Substitutions in a minibinder against a bacterial XRE family transcriptional regulator

The target is a bacterial XRE family transcriptional regulator with the sequence: MNTGKIIADIRDKKGWSLTDLATHSGVSRVMIGKYERDEAVPSIDAAKKIADALEVSLDHLVGEGLHNGLDKKTLKRLQELEQLDEDKKKTLYDLIDTYIRDAKARKAYA

The starting minibinder has the sequence: NSSSSAASLRPLGSVTKKEVSLVFYAFFLVAFGPKYANEAAEKFLEYVEEVRIIQDAVRLAERVAREFLDEEEDVQLVVRYVRLALEKMAQ

Folding the sequences together gives this model.
Amino acid sequence: MNTGKIIADIRDKKGWSLTDLATHSGVSRVMIGKYERDEAVPSIDAAKKIADALEVSLDHLVGEGLHNGLDKKTLKRLQELEQLDEDKKKTLYDLIDTYIRDAKARKAYA
Amino acid sequence: NSSSSAASLRPLGSVTKKEVSLVFYAFFLVAFGPKYANEAAEKFLEYVEEVRIIQDAVRLAERVAREFLDEEEDVQLVVRYVRLALEKMAQ
């Protein structure tokens, strides 16, 4: 399930406009619109703010690495990642930790 | 296309083309969520059979990332980490 569609569906069920979600989350209305249309990808920080406002877990909203994701393709790929040789997995996970720090430091349009 | 280092001119070694695609997917997923990561991975797979050296994979990662990411900084972040991962794995 796509994060933009999840945001839009939950917002619509709450009867909120884009402006309402912007007010409650502290994320700009323009950016929320882009996220819902899949024209930009929210940062982890933006996604957490939106999830908190919508009263859902971050995991539910983004499906990040968790069993709550309903997307079969994501689950299959995560299983394939787990099946990598142990040395390849260690290399990848060590680099992911560094990558997350770098990604948080950037000022991404998304 | 980033300029090649000596390590990037090496063959993939024991890293399979499917594993190259999984490396790209992982970095994309972590920063940008599963929707774009799945779509980007499918696009990557369309061309992965042409990859022979690490630099080929890095160029493909850049090409695919540009289809999904608007910011050059985001593209280059993905590209940098794909290269680092493959260079370490192919040793």
């Amino acid at each position: 399930m796509n994060t933009g569609k999840i945001i839009a569906d939950i917002r619509d069920k709450k009867g909120w406009s884009l402006t309402d979600l912007a007010t409650h989350s502290g994320v700009s209305r323009v950016m929320i619109g882009k996220y819902e249309r899949d024209e930009a990808v929210p940062s982890i920080d933006a996604a957490k703010k939106i999830a908190d406002a919508l009263e859902v877990s971050l995991d539910h909203l983004v499906g990040e690495g968790l069993h709550n994701g309903l997307d079969k393709k994501t689950l299959k790929r995560l299983q394939e990642l787990e099946q990598l040789d142990e040395d390849k997995k260690k290399t990848l996970y060590d680099l992911i930790d560094t990558y997350i720090r770098d990604a948080k430091a950037r000022k991404a349009y998304a | 296309n980033s300029s090649s280092s000596a390590a990037s001119l090496r063959p993939l070694g024991s890293v399979t083309k499917k594993e190259v695609s999984l490396v790209f997917y992982a970095f994309f997923l972590v920063a940008f969520g599963p929707k774009y990561a799945n779509e980007a991975a499918e696009k990557f797979l369309e061309y992965v059979e042409e990859v022979r050296i690490i630099q080929d994979a890095v160029r493909l990662a850049e090409r695919v990332a540009r289809e999904f990411l608007d910011e050059e900084e985001d593209v280059q972040l993905v590209v940098r980490y794909v290269r680092l991962a493959l260079e370490k794995m192919a040793q």

Nothing here was measured; all structures and outcomes are computed predictions.

The binder carrying V30A is predicted to match the starting design in binding the target. Val30, in binder helix 2, rests against the target's Ile96, Tyr99 and Ile100, whereas the smaller alanine reaches only Tyr99. A new contact between binder Val23 and target Leu92 may offset the loss. The starting design remains the best design so far.

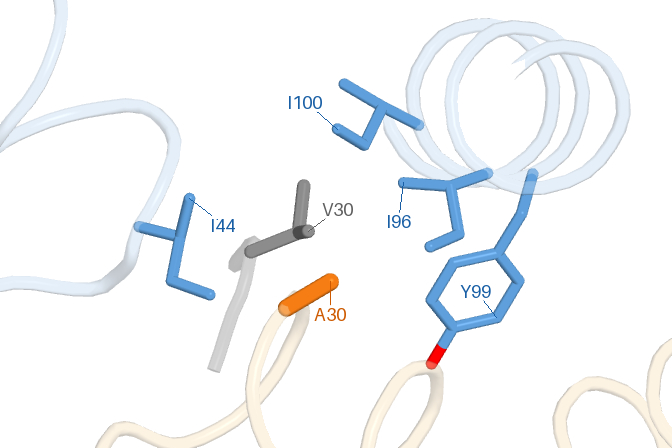
V30A, with the old side chain in gray, the new one in orange, and target residues Ile44, Ile96, Tyr99 and Ile100 in blue. The close-ups each come from a single predicted structure, whose polar contacts are dashed; some don't hold up in repeat predictions, and the text doesn't count them.

The modelled interaction of the L84F variant loses strength against the best design so far. Phenylalanine at this position in binder helix 5 touches target Leu95, as leucine does, but the binder shifts. Its Phe27 loses contact with target Leu92 and a backbone hydrogen bond to target Tyr99, and its Val30 also leaves Tyr99. The bulkier ring probably fits only at the expense of helix 2, and Leu84 stays.

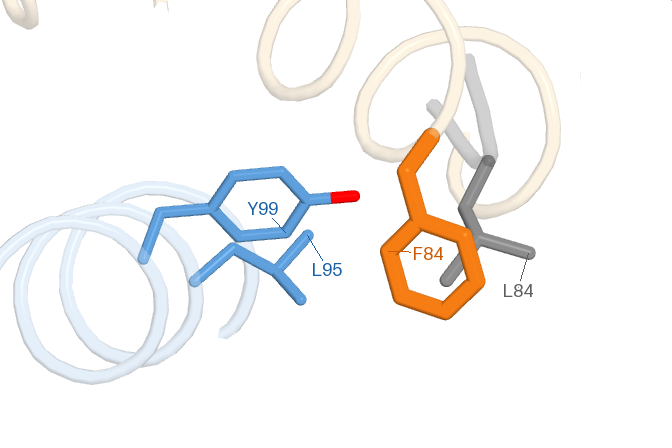
L84F with target residues Leu95 and Tyr99.

When L84D is introduced, the predicted complex is about as tight as before. Aspartate keeps the contact with target Leu95 and hydrogen bonds to target Tyr99. The binder again shifts: its Ala26 and Phe27 give up some hydrophobic packing, while its Val23 and Phe27 find new partners and its Asp74 pairs with target Lys107. These changes appear to cancel, and the substitution is not kept.

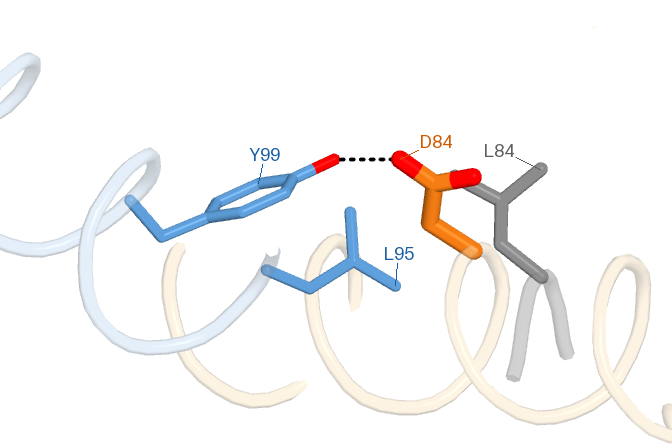
L84D with target residues Leu95 and Tyr99.

With L29V, the binder is expected to hold the target about as well as the best design so far. Leu29 in binder helix 2 only grazes target Leu78, and the shorter valine makes no lasting contact. There seems to be little to lose here, and leucine is retained.

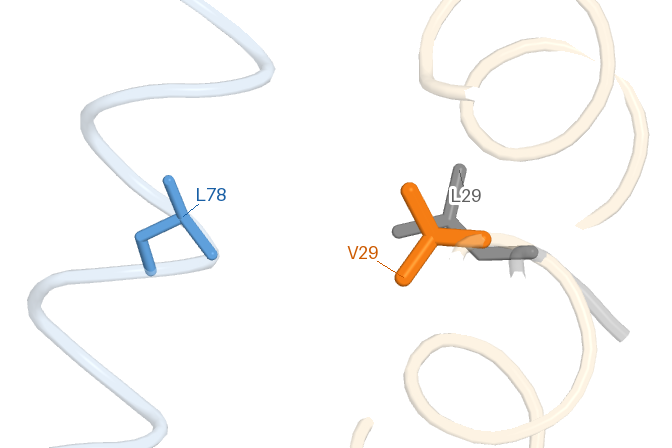
L29V with target residue Leu78.

The interaction made by the E19W variant loses a great deal of predicted strength. Glu19 in binder helix 2 lies against the target's Leu84 and Lys88 and forms a salt bridge with the lysine. With tryptophan, the binder cannot be placed reliably, so its new contacts are unknown. Replacing a charge partner with a large neutral ring is a plausible cause, and the substitution is discarded.

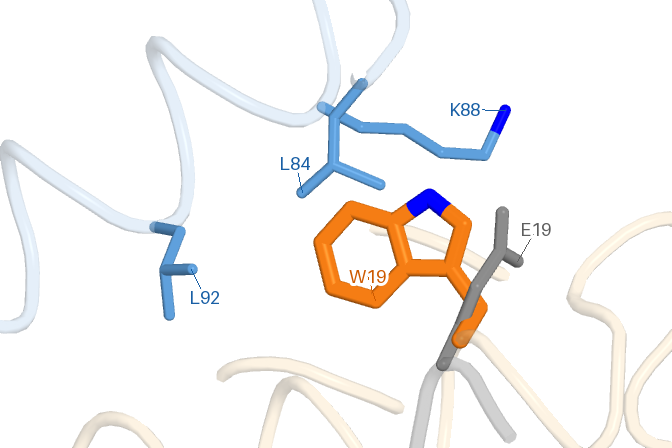
E19W with target residues Leu84, Lys88 and Leu92.

When S14Y is introduced, the computed affinity hardly changes. This binder loop residue hydrogen bonds to target Lys88 through the backbone, and the bond survives the change of side chain. Tyrosine also leans on the lysine, to no evident benefit, so Ser14 remains.

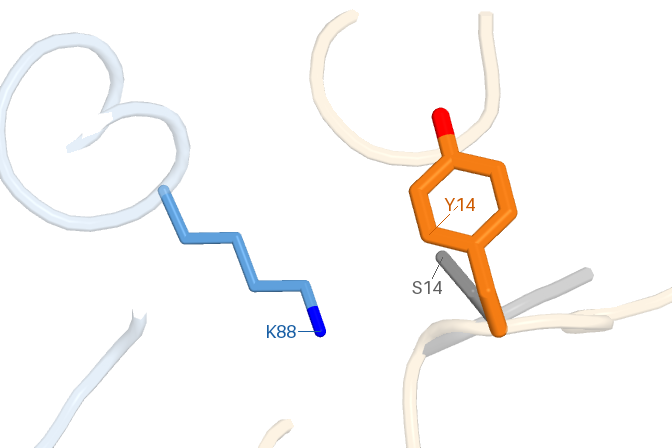
S14Y with target residue Lys88.

The binder carrying K88Y is predicted to equal the best design so far. The binder's own Lys88, in helix 5, lies across the target's Thr91 and Leu95, while tyrosine meets only Thr91. The contact with Leu95 from this position thus appears dispensable. The change is not carried forward.

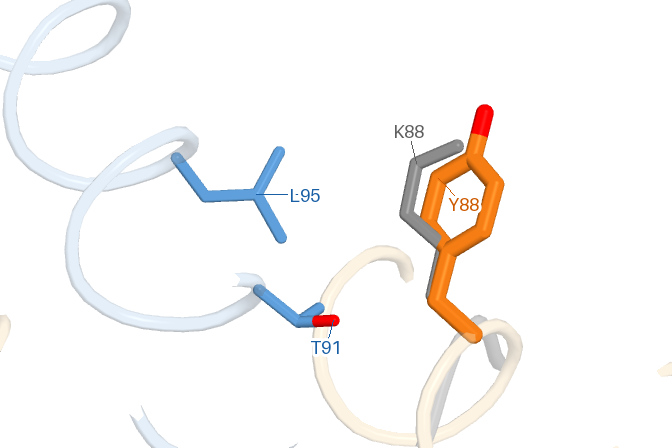
K88Y with target residues Thr91 and Leu95.

The R80K variant keeps the modelled binding strength of the best design so far. Arginine and lysine both form a salt bridge from binder helix 5 to target Asp102, suggesting that either positive group serves. Arg80 is left in place.

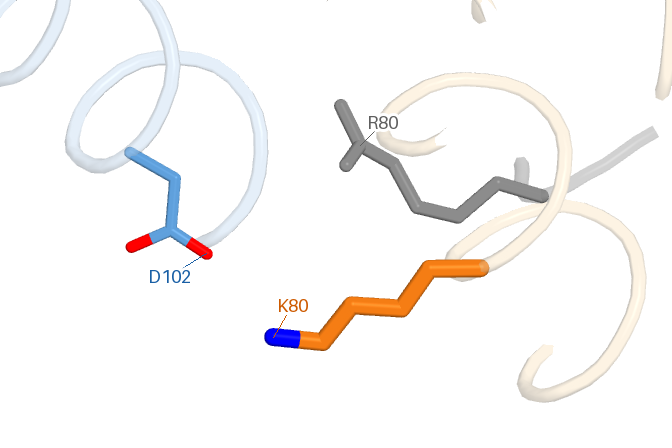
R80K with target residue Asp102.

With E71D, the predicted complex is essentially no tighter or weaker. Glu71, in a binder loop, has no stable partner on the target, whereas aspartate pairs with target Arg106. Meanwhile the salt bridge from binder Glu42 to target Arg77 disappears, perhaps cancelling the gain. The design is unchanged.

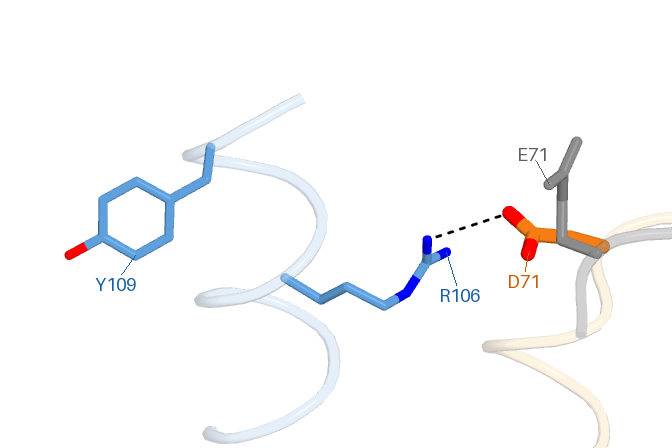
E71D with target residues Arg106 and Tyr109.

The binder carrying P34V is computed to bind on a par with the best design so far. Valine in binder helix 3 touches target Thr74 just as proline does, as might be expected of another small nonpolar side chain. Binder Glu42 again parts from target Arg77, without apparent cost. Pro34 stays.

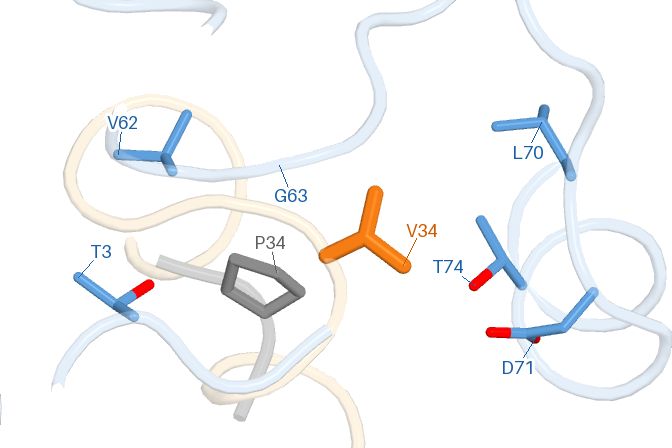
P34V with target residues including Leu70, Asp71 and Thr74.

The interaction made by the K18Q variant holds its predicted strength. Lys18 in binder helix 2 lies against target Glu80 and forms a salt bridge with it, while neutral glutamine only brushes it. The bridge from binder Glu42 to target Arg77 is also lost. Neither pair seems essential by this test, but the step brings no gain and is not kept.

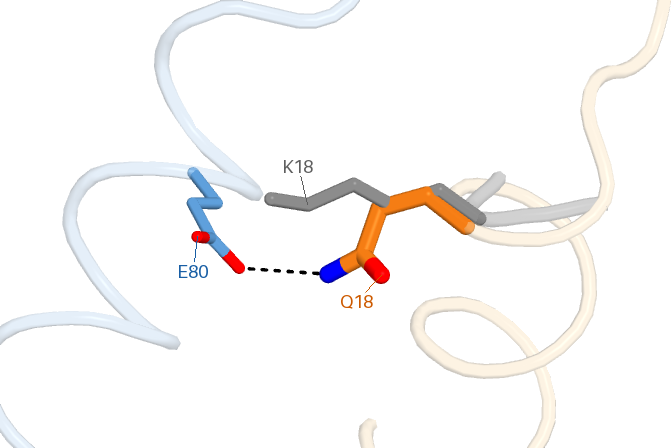
K18Q with target residue Glu80.

When K18R is introduced, the modelled affinity is much the same. Arginine preserves the positive charge and the salt bridge to target Glu80. Since lysine, glutamine and arginine perform alike, the position appears to accept various long polar side chains. The binder retains Lys18.

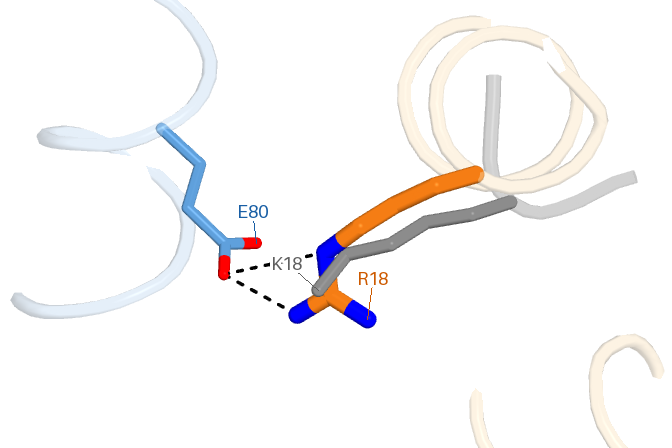
K18R with target residue Glu80.

The binder carrying F27W is predicted to underperform the best design so far. Phe27 in binder helix 2 sits among the target's Leu92, Leu95, Ile96 and Tyr99. Tryptophan reaches the same residues, but the backbone hydrogen bond to Tyr99 is lost, and binder Pro34 leaves target Thr74. The larger ring probably seats less well in this hydrophobic patch, and phenylalanine is kept.

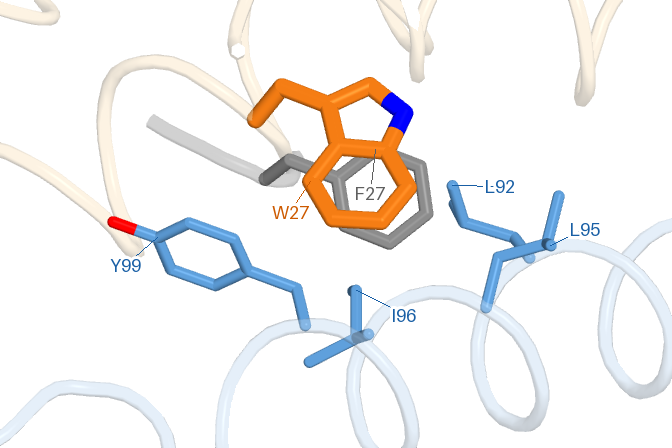
F27W with target residues Leu92, Leu95, Ile96 and Tyr99.

The modelled interaction of the E42D variant gains strength over the best design so far. Glu42 in binder helix 3 forms a salt bridge with target Arg77 alone, whereas aspartate engages both Lys73 and Arg77. Being a methylene shorter, it may hold the same negative charge in a better place between these basic side chains. This variant becomes the best design so far.

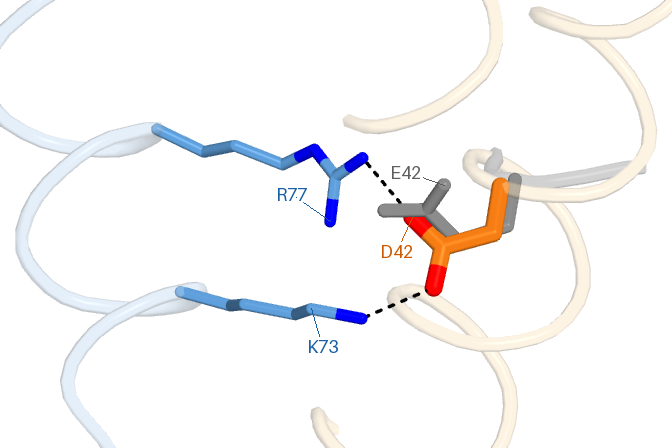
E42D with target residues Lys73 and Arg77.

When L45E is added to that design, the predicted complex is about equally tight. Leu45 in binder helix 3 scarcely reaches target Arg77, while glutamate forms a salt bridge with it, and binder Val23 gains contact with target Leu92. Arg77 already pairs with binder Asp42, so another acid may add little. The substitution is set aside.

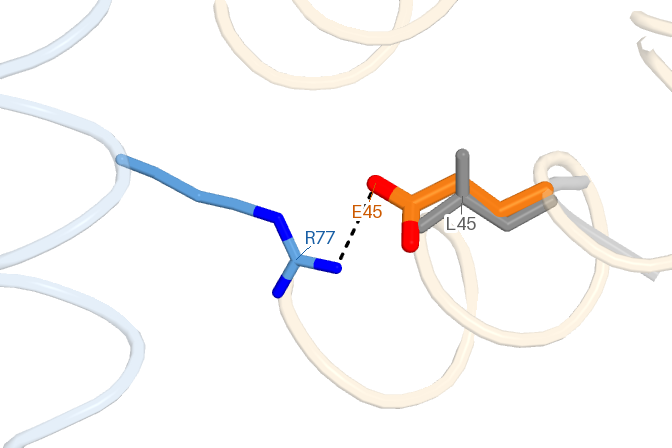
L45E with target residue Arg77, the old binder being laid onto the new pose.

With E73Q, the binder is expected to match the best design so far. Glu73 in binder helix 5 rests on target Arg106 and pairs with its charge, whereas glutamine makes only glancing contact with the target's Arg106 and Tyr109. This salt bridge appears to contribute little net strength. Glu73 stays.

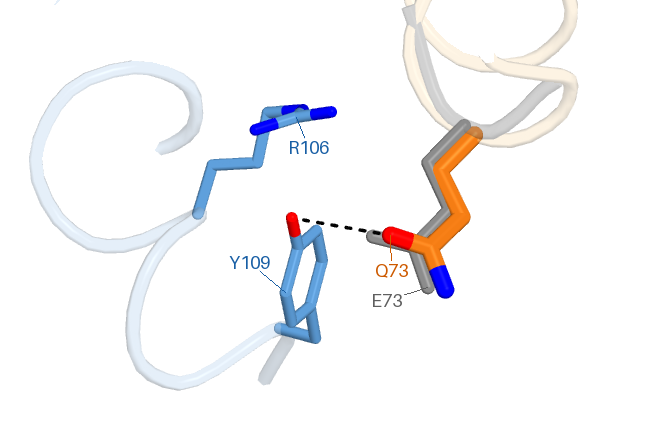
E73Q with target residues Arg106 and Tyr109.

The interaction made by the F28M variant gains predicted strength over the best design so far. Neither phenylalanine nor methionine at this position in binder helix 2 makes lasting contact with the target, and elsewhere binder Met89 loses touch with target Thr91. The contacts do not explain the gain, although flexible methionine might let the binder's own helices settle differently. F28M is carried forward with E42D.

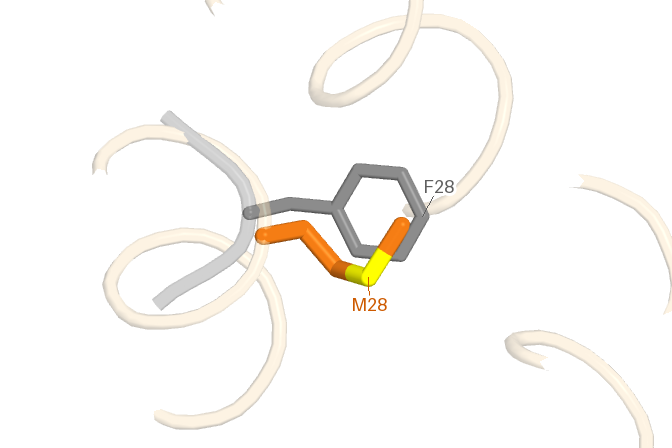
F28M, with no target residue close enough to be drawn.

When E19Y is introduced, the modelled complex is far weaker. Tyrosine still lies against the target's Leu84 and Lys88 but cannot form glutamate's salt bridge. The backbone hydrogen bond from binder Ser14 to target Lys88 also goes, as does the bridge from binder Lys18 to target Glu80. Taken with E19W, this suggests that Glu19 anchors this region, though neither step separates lost charge from added bulk. Glutamate is retained.

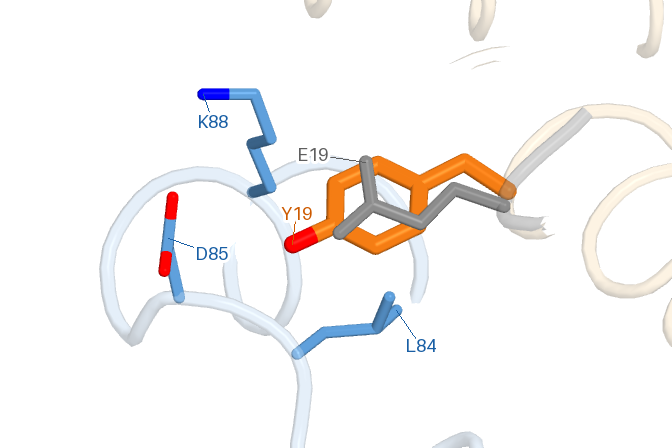
E19Y with target residues Leu84, Asp85 and Lys88.

The binder carrying F32L is predicted to outperform the best design so far. Neither side chain at this position in binder helix 2 touches the target consistently. Around it, binder Leu77 gains contact with target Asp102, while target Tyr99 loses its contact with binder Ala31 and its backbone hydrogen bond with binder Phe27. These changes do not clearly account for the gain, which may come from repacking within the binder. The substitution is kept.

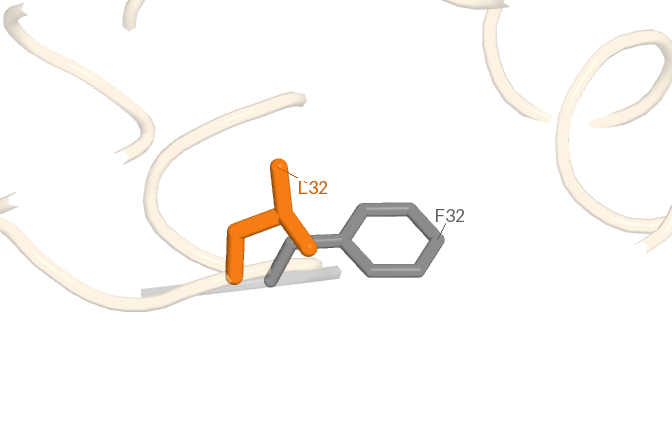
F32L, with no target residue close enough to be drawn.

The best design overall is F28M+F32L+E42D, which is predicted to bind far better than the starting design. Its sequence is: NSSSSAASLRPLGSVTKKEVSLVFYAFMLVALGPKYANEAADKFLEYVEEVRIIQDAVRLAERVAREFLDEEEDVQLVVRYVRLALEKMAQ

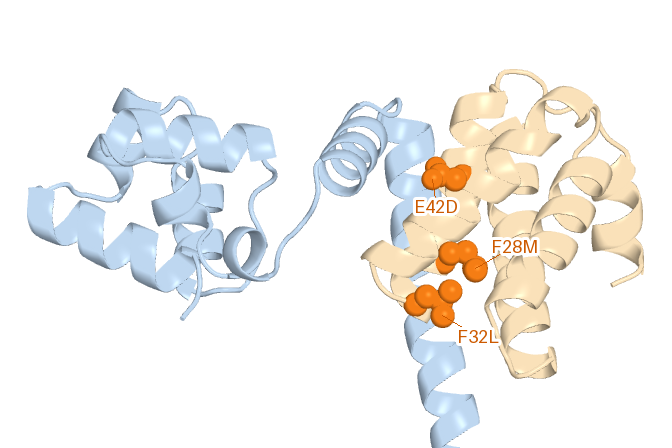
The whole final complex, with the target in pale blue, the binder in pale orange, and the side chains changed by F28M+F32L+E42D as orange spheres.

The predictions favor a binder that covers the target's hydrophobic helical surface and meets the charges around it. In binder helix 2, Leu22, Val23, Tyr25, Ala26, Phe27 and Val30 cover the target's Leu81, Leu92, Leu95, Ile96, Tyr99 and Ile100. Binder Leu77, Tyr81 and Leu84 extend this cover from helix 5. Larger side chains are not automatically better on this face: phenylalanine is preferred to tryptophan at binder position 27, and leucine or aspartate to phenylalanine at 84.

Among the binder's charged positions, the predictions favor glutamate at 19, facing target Lys88, and aspartate at 42, facing target Lys73 and Arg77. Salt bridges added or removed at binder positions 18, 45, 71 and 73 make little difference. Away from direct contact, methionine at binder position 28 and leucine at 32 are each preferred to phenylalanine. The change most strongly disfavored is an aromatic ring in place of the binder's Glu19.